# Designing a minibinder for a YigZ family protein

Target, a YigZ family protein from Corynebacterium poyangense: MYSCPAENFRGSCEWEVQRSRFICVIGRIQSEKEARQFIDTVRREYPDARHHCHAFIVHSTDAQPRAYSSDDGEPAGTAGRPMLDVLQGSGLQDVVVVVVRYFGGIKLGTGGLVKAYSHSVTLGLELVPRVIRSRQNLYRVEIAHASAGKYQAEFRARGLNIIEVKYEEAVRLLLACAPEEEDYVRNLVAAVTQGEHDVVEAGQRWVDIPEETPVRG

Starting minibinder, 88 residues: DEYVLRLKDFLKDLDVEYAKIRFTFYKDGMVQVDFYVKSKNGKIKFTATFDPPPGFDKYFSPRRFRFRALFADFFSFFDDDDDDDDDD

Modelled complex:
Amino acid sequence: MYSCPAENFRGSCEWEVQRSRFICVIGRIQSEKEARQFIDTVRREYPDARHHCHAFIVHSTDAQPRAYSSDDGEPAGTAGRPMLDVLQGSGLQDVVVVVVRYFGGIKLGTGGLVKAYSHSVTLGLELVPRVIRSRQNLYRVEIAHASAGKYQAEFRARGLNIIEVKYEEAVRLLLACAPEEEDYVRNLVAAVTQGEHDVVEAGQRWVDIPEETPVRG
Amino acid sequence: DEYVLRLKDFLKDLDVEYAKIRFTFYKDGMVQVDFYVKSKNGKIKFTATFDPPPGFDKYFSPRRFRFRALFADFFSFFDDDDDDDDDD
Repeated sequence: MYSCPAENFRGSCEWEVQRSRFICVIGRIQSEKEARQFIDTVRREYPDARHHCHAFIVHSTDAQPRAYSSDDGEPAGTAGRPMLDVLQGSGLQDVVVVVVRYFGGIKLGTGGLVKAYSHSVTLGLELVPRVIRSRQNLYRVEIAHASAGKYQAEFRARGLNIIEVKYEEAVRLLLACAPEEEDYVRNLVAAVTQGEHDVVEAGQRWVDIPEETPVRG
Repeated sequence: DEYVLRLKDFLKDLDVEYAKIRFTFYKDGMVQVDFYVKSKNGKIKFTATFDPPPGFDKYFSPRRFRFRALFADFFSFFDDDDDDDDDD
């Protein structure tokens, strides 16, 4: 499992210092291809910026995350690497950041640029809602329509993760849990429904679960 | 629906002129966040859209934000005694 931005996240953070503007655009991505598409979109949104400095981290199953950065024409080492260092320290994966700047007539030296690019990513990430992505086992439970509201409320109150509800001839619930939680889920469904409903295995899925404490790396 | 938090009281020691965070909850389930802070030394504007994670309403409670540390670090980052020796 790993931390990433909330599903479909896209945001931007703009800040101003010494009359210069820095804009960090942040997105959730699931591949290097998506990261490159995101970067291209930002280039088109800010076509008058001279540089579209960027960094991204892509989750890899059974391997180290893949990390990339680019100064995109800024002096070497002043943008991409500082941005990636902040991303790596955040503990987020499946994330891309792009920073553009507009000069305000007050020159930033090389050290000032490093600080500005790092700071832009730090600001941008602070308000990003975070989730844990976990590969979870799925279980299907079918319940009567008359009991659906009551059982769903009791399941949620006791911490079961209902990721899907379908209203058909019966109400079909799709429950997700970590593999080690199977017995807990089965026992709880039995207790709430008084043993009247079967719990059927339904495969696995990547599921977003709450992150109780923000992780900075 | 729309939820707005005025944050000036949380930031009074940081010489903040204005601070607000706004959440807009759309019927399709999407959330938009707009965050703005202005001080003498600069401003920050953050905007985002996303599908809210489970328990999102608890995520943005005032207790979960460390706004004092957050803004103190950001506005002090480029103070005047930085070793940038500008061309003079």

The site combines an exposed target strand, around Arg10 to Glu14, with a nonpolar patch that includes Phe9, Leu123, Leu127 and Pro129. The binder's third strand pairs with the target strand through backbone hydrogen bonds and lays side chains on the patch. All structures and binding effects here are computed, not measured.

## I44H/T49Y/R64Y

What does I44H/T49Y/R64Y do to the starting design? The variant ranks far worse and cannot be placed reliably on the target. In the binder's third strand, Ile44 originally rests on target Leu123 and Thr49 pairs with the backbone of target Arg10, while loop residue Arg64 only grazes target Pro214. Disturbing the strand is a plausible cause, but no substitution is isolated.

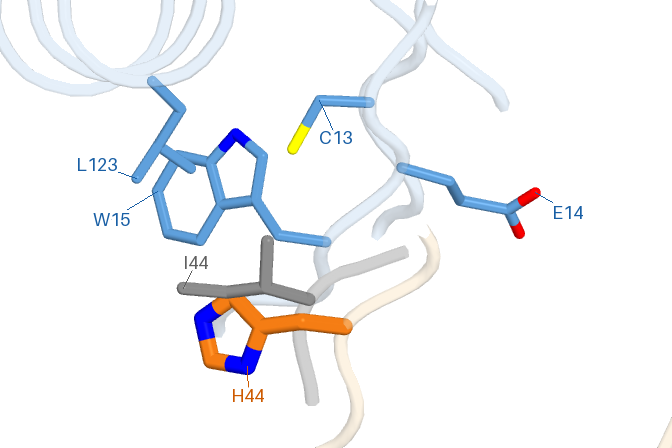
I44H, with the old side chain gray, the new one orange, and target Cys13, Glu14, Trp15 and Leu123 blue. Each close-up shows one of several predicted models, with close polar atoms joined by dashes; the text goes by what most predictions agree on, which may be fewer bonds.

## F35V/F50I/F74Y

How does F35V/F50I/F74Y fare? Predicted affinity falls sharply, and no dependable pose emerges. Beforehand, binder Phe35 in the second strand meets target Leu127, Phe50 in the third covers target Ala6, Phe9 and Pro129, and Phe74 in the second helix meets target Leu123. Shrinking two side chains and making another more polar probably erodes this nonpolar packing.

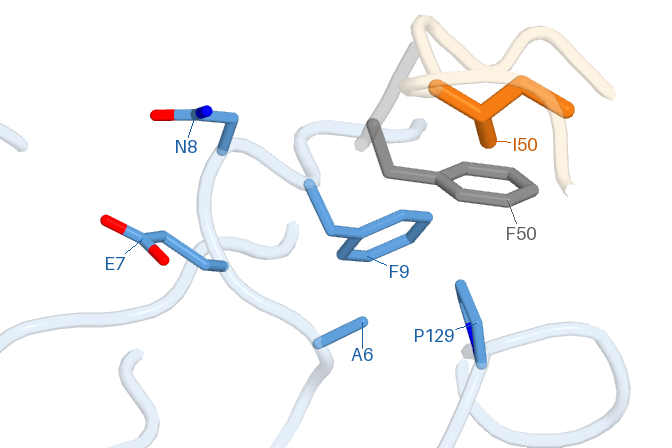
F50I with target Ala6, Glu7, Asn8, Phe9 and Pro129.

## D82E

What follows from D82E, in the binder's second helix? The ranking is about level, so the starting design stays. Both side chains are acidic, and neither holds a contact with the target. Binder Tyr59 gains packing on target Pro214, to no evident benefit.

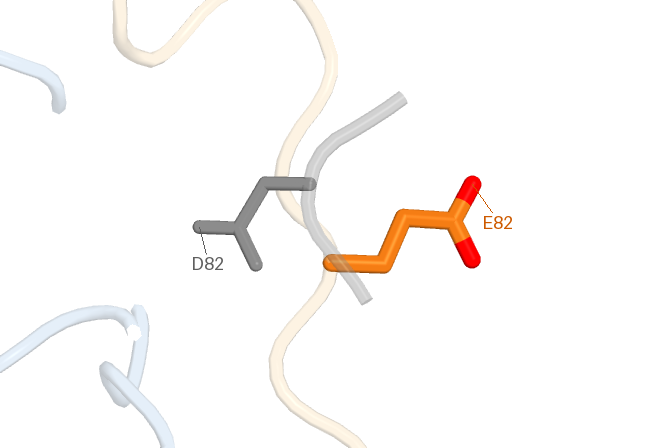
D82E, with the old binder laid onto the new pose.

## A48K

Where does A48K, in the third strand, leave the design? It comes out far behind in the prediction, with no credible placement. Binder Ala48 sits against target Phe9, and a long, charged lysine probably fits poorly in a nonpolar space occupied by a methyl group.

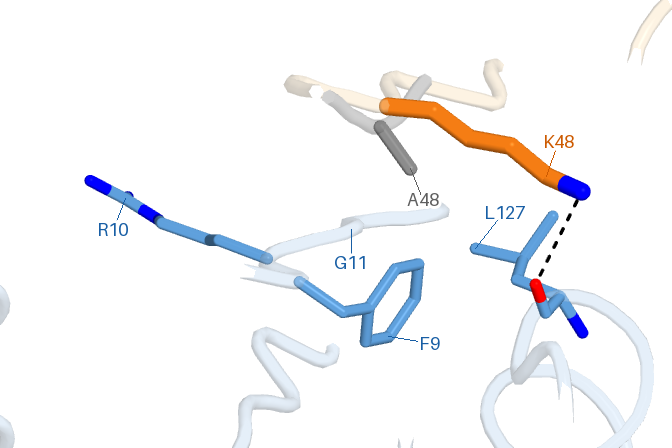
A48K with target Phe9, Arg10, Gly11 and Leu127.

## Y59V

How does the loop substitution Y59V compare? Predicted affinity hardly moves, and the variant is set aside. Binder Tyr59 only brushes target Pro129, so there seems little to lose when valine makes no lasting contact. Binder Phe78 also leaves target Val17 without apparent cost.

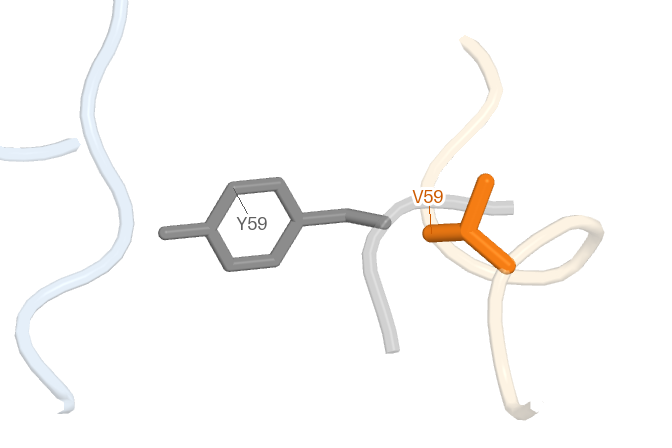
Y59V, with the old binder overlaid on the new pose.

## A48V/F74N/D82W

What happens with A48V/F74N/D82W? It ranks far worse and adopts a different pose. Binder Val48 keeps alanine's contact with target Phe9 and adds Leu127, polar Asn74 loses the packing on target Leu123, and binder position 82 stays unengaged. Extra bulk at position 48 may displace the strand, which would fit the lysine result, but the substitutions cannot be judged separately.

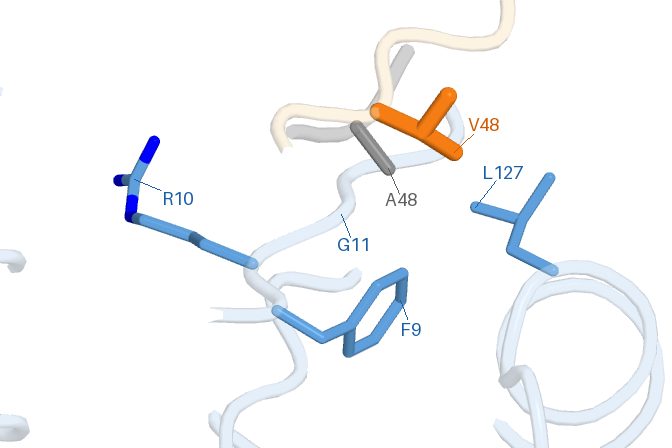
A48V with target Phe9, Arg10, Gly11 and Leu127.

## K43D

What does K43D, in the third strand, do? Predicted affinity rises, and this becomes the working design. Lysine and aspartate alike only skim target Glu14, Trp15 and Glu16, so local contacts do not explain the result.

The pose shifts, however. Binder Tyr3 now hydrogen-bonds to the backbone of target Leu127 and packs against Leu127 and Pro129, while binder Phe65, Leu70 and Phe74 release target Leu127, Glu126 and Leu123, respectively. The gain may come from this exchange.

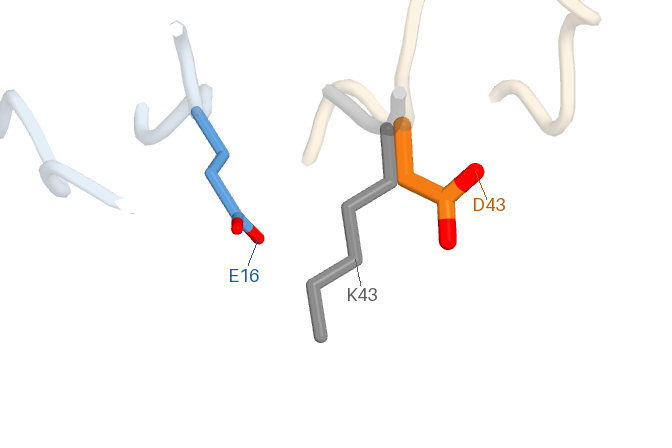
K43D with target Glu16.

## Y3I

How does Y3I, in the first helix, compare with the new working design? It ranks far worse. Binder Ile3 retains neither tyrosine's hydrogen bond to target Leu127 nor its packing on Leu127 and Pro129, probably because it is shorter and lacks a hydroxyl. Elsewhere, binder Pro54 picks up target Ile209 and binder Pro53 loses target Val131.

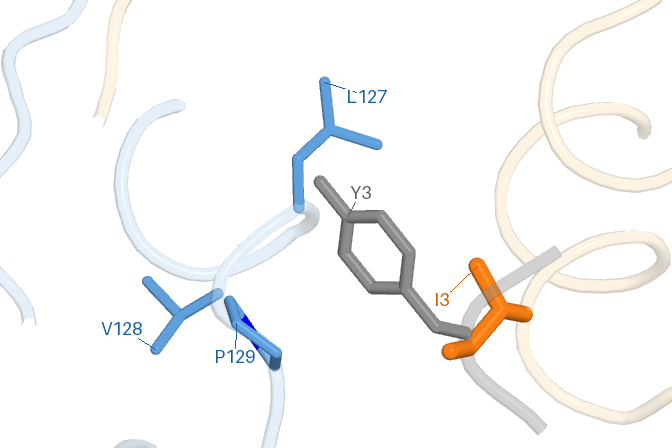
Y3I with target Leu127, Val128 and Pro129.

## Y3L

And what of Y3L? Predicted affinity falls steeply. Binder Leu3 scarcely reaches target Leu127, and binder Phe10 loses its packing on that residue too. Together with isoleucine, this suggests that nonpolar character alone cannot replace tyrosine's ring and hydrogen bond.

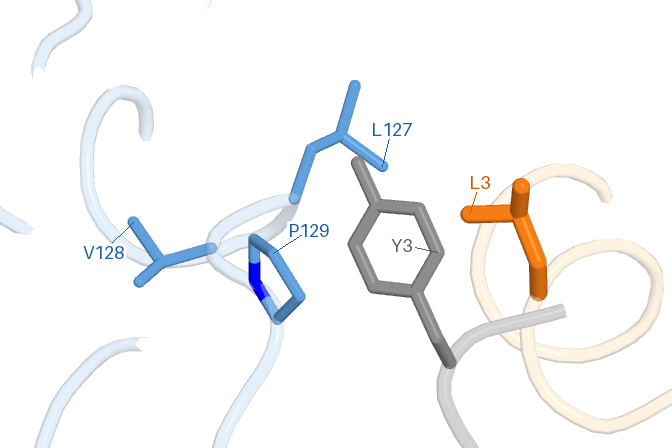
Y3L with target Leu127, Val128 and Pro129.

## L7V

What is the effect of L7V, in the same helix? The variant ranks about the same and is not kept. Binder Leu7 lies against target Leu127, whereas the shorter valine only grazes it, so this contact appears to contribute little.

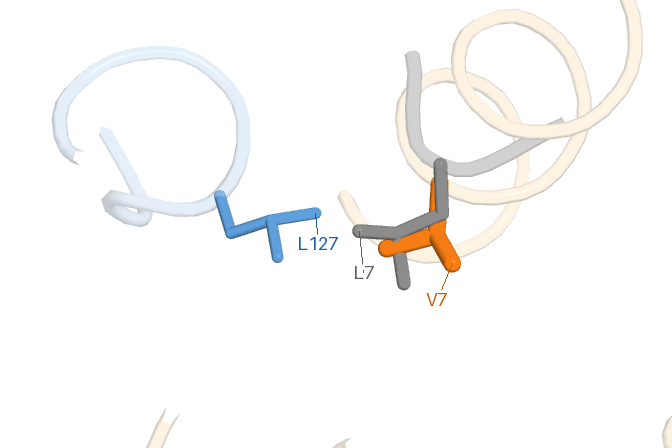
L7V with target Leu127.

## R6Q/F10I/D51N

Where does R6Q/F10I/D51N land? It comes out behind in the prediction. In the binder's first helix, Arg6 hydrogen-bonds to the backbone of target Glu126 and Val128 and lies against Arg130, while binder Phe10 covers target Leu123, Glu126 and Leu127. Neither replacement keeps these contacts, and binder Tyr3 stops packing on target Leu127.

In the binder loop, Asn51 preserves aspartate's hydrogen bonds to target Glu7 and Asn8 and removes the like-charge pairing with Glu7, though it loses packing on Asn8. The helix substitutions therefore seem the likelier cause.

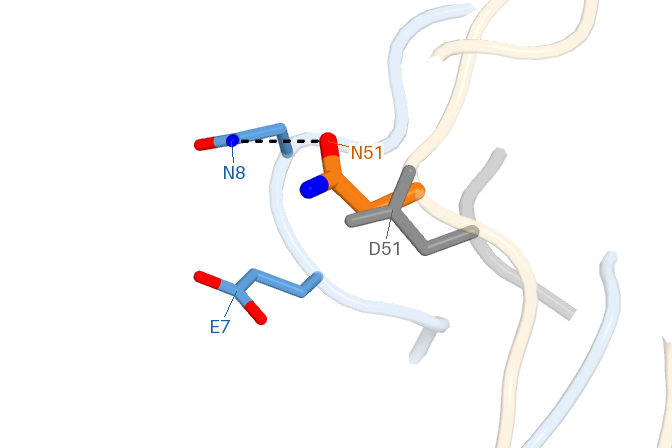
D51N with target Glu7 and Asn8.

## R6Y

What does R6Y do on its own? It ranks far worse. Binder Tyr6 keeps none of arginine's contacts with target Glu126, Val128 and Arg130. The pose shifts, and binder Tyr3 lets go of target Leu127 and Pro129. Arginine's long reach and hydrogen-bond donors suit exposed backbone carbonyls and may hold the first helix in place.

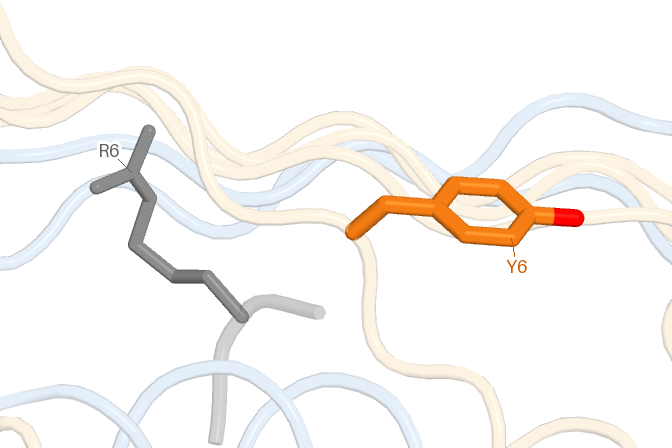
R6Y, with the old binder laid onto the new pose.

## L14R/S39M/F77E

How does L14R/S39M/F77E fare? It comes out ahead in the prediction, and all three substitutions join K43D in the working design. Binder Leu14, in a loop, has no stable target contact, but Arg14 forms a salt bridge with target Glu126. Binder positions 39, in the second strand, and 77, in the second helix, are unengaged before and after, and binder Thr47 loses a hydrogen bond to target Ser12. The new charge pair is the likeliest explanation, although it is not tested alone.

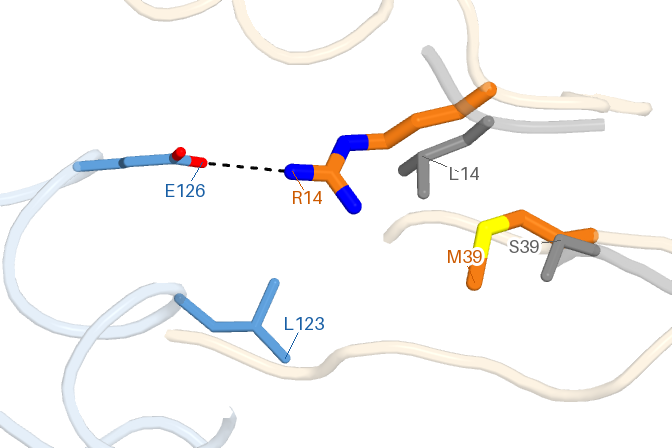
L14R and S39M with target Leu123 and Glu126.

## R6N/F10I/D83F

What comes of R6N/F10I/D83F? Predicted affinity falls a long way. Binder Asn6 and Ile10 lose their predecessors' contacts around target Glu126, and binder Tyr3 detaches as the pose shifts. In the second helix, the previously idle position 83 now reaches target Gln18 and Leu108. Binder Phe65 and Phe67 settle on target Leu127, and binder Leu70 on target Leu123, but this packing apparently cannot replace that of the first helix.

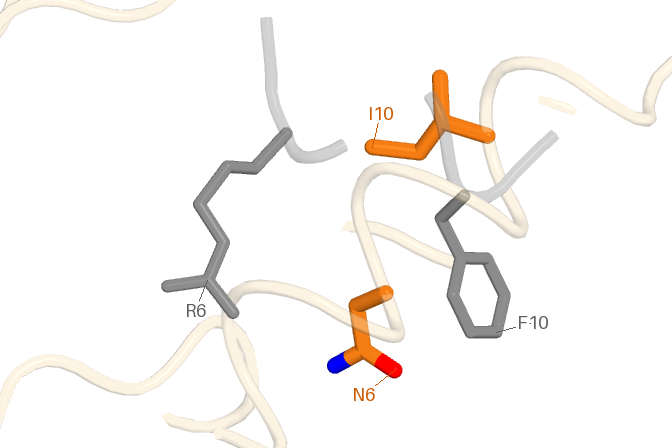
R6N and F10I, with the old binder overlaid on the new pose.

## F46E

How does the design respond to F46E, in the third strand? It ranks far worse, and its position on the target becomes uncertain. Binder Phe46 nestles among target Phe9, Cys13 and Leu127. Glutamate removes the ring and would presumably bury a charge in nonpolar surroundings.

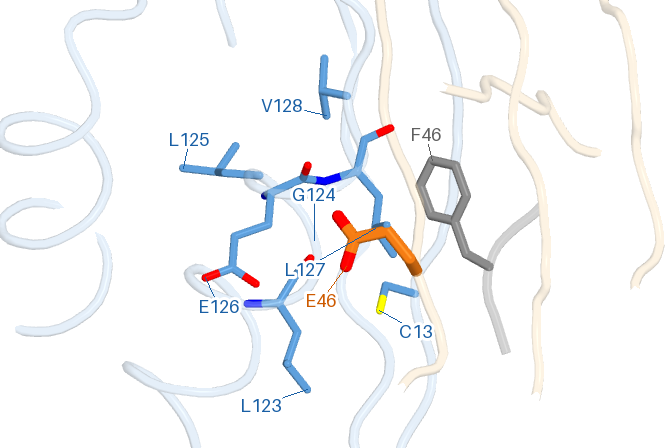
F46E laid onto the earlier design's pose, with target residues including Cys13, Leu123 and Leu127.

## D1S/Y3I/R6N

What is the result of D1S/Y3I/R6N? The variant comes out far behind in the prediction. Binder position 1 stays free of the target. Binder Ile3 touches target Pro129 but loses Leu127, and binder Asn6 bonds to and packs on target Glu126 but misses Val128 and Arg130. These shorter side chains seem to be only partial substitutes, even with binder Thr47 regaining its hydrogen bond to target Ser12.

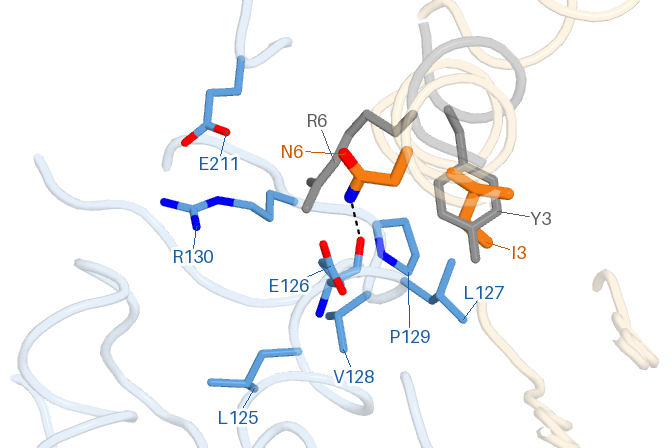
R6N and Y3I with target Leu125 through Arg130 and Glu211.

## T47H

Where does T47H, in the third strand, rank? It is about level with the working design, which keeps threonine. Either residue pairs with target Ser12 backbone to backbone, which probably explains why the side chain can change.

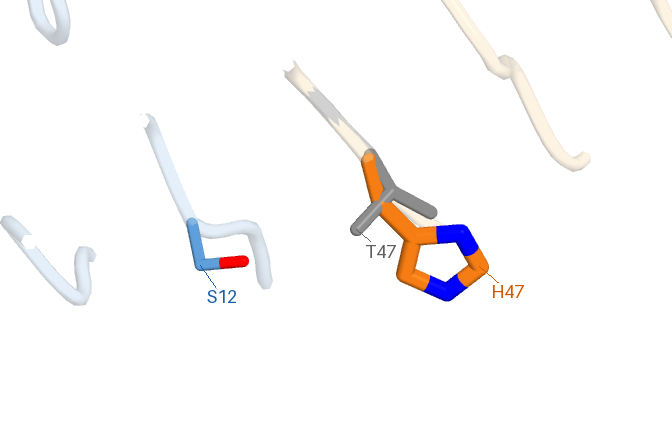
T47H with target Ser12.

## E2A/F50I/D51A

What happens with E2A/F50I/D51A? Predicted affinity falls sharply. In the first helix, binder Ala2 loses glutamate's contact with target Thr213. Binder Ile50 merely brushes target Phe9, where phenylalanine spans Ala6, Phe9 and Pro129, and binder Ala51 gives up target Glu7 and Asn8. Binder Pro53 and Pro54 also leave target Val131 and Pro210. This end of the strand seems to peel away, though no single substitution can be blamed.

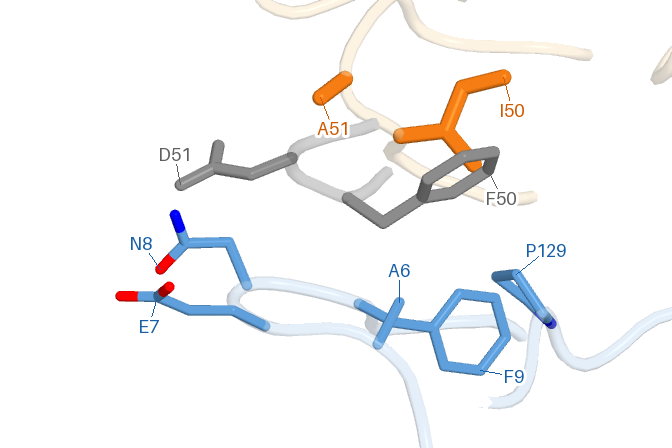
F50I and D51A with target Ala6, Glu7, Asn8, Phe9 and Pro129.

## L14R/S39M/K43D/F77E

The best design overall carries L14R/S39M/K43D/F77E. It ranks far better than the starting design, and its interface is predicted with confidence.

Final sequence: DEYVLRLKDFLKDRDVEYAKIRFTFYKDGMVQVDFYVKMKNGDIKFTATFDPPPGFDKYFSPRRFRFRALFADFFSEFDDDDDDDDDD

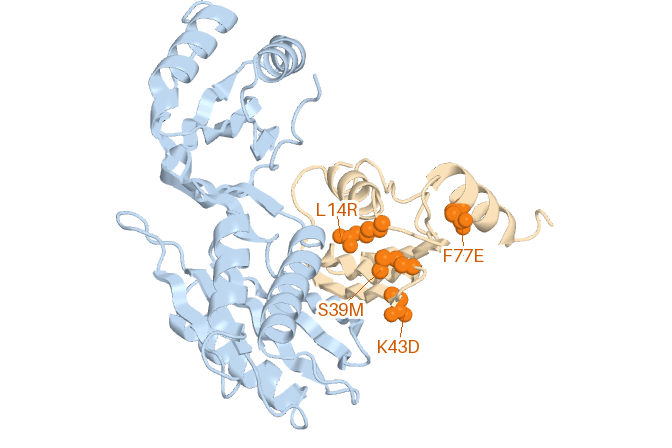
The whole final complex, with the target pale blue, the binder pale orange and the side chains that differ from the start as orange spheres.

## What this target wants from a binder

The predictions favor a strand and adjoining loop whose backbone, at binder positions 45, 47, 49 and 51, pairs with target Glu14, Ser12, Arg10 and Glu7. Facing the patch around target Phe9 and Leu127, they favor a large nonpolar side chain at binder position 46 and a small one at 48. Binder Phe35, Ile44 and Phe50 extend this packing, though they are tested only in combinations.

In the binder's first helix, the predictions favor Tyr3 and Arg6, which combine packing with hydrogen bonds to the target backbone from Glu126 to Val128. An aromatic residue at binder position 10 and a positive charge at 14, opposite target Glu126, also look useful, with less direct support.

The changes to avoid are charges at binder positions 46 and 48, aliphatic replacements for Tyr3, and loss of Arg6. Binder positions 7, 47, 59 and 82 accept the single substitutions tried with little change in predicted affinity.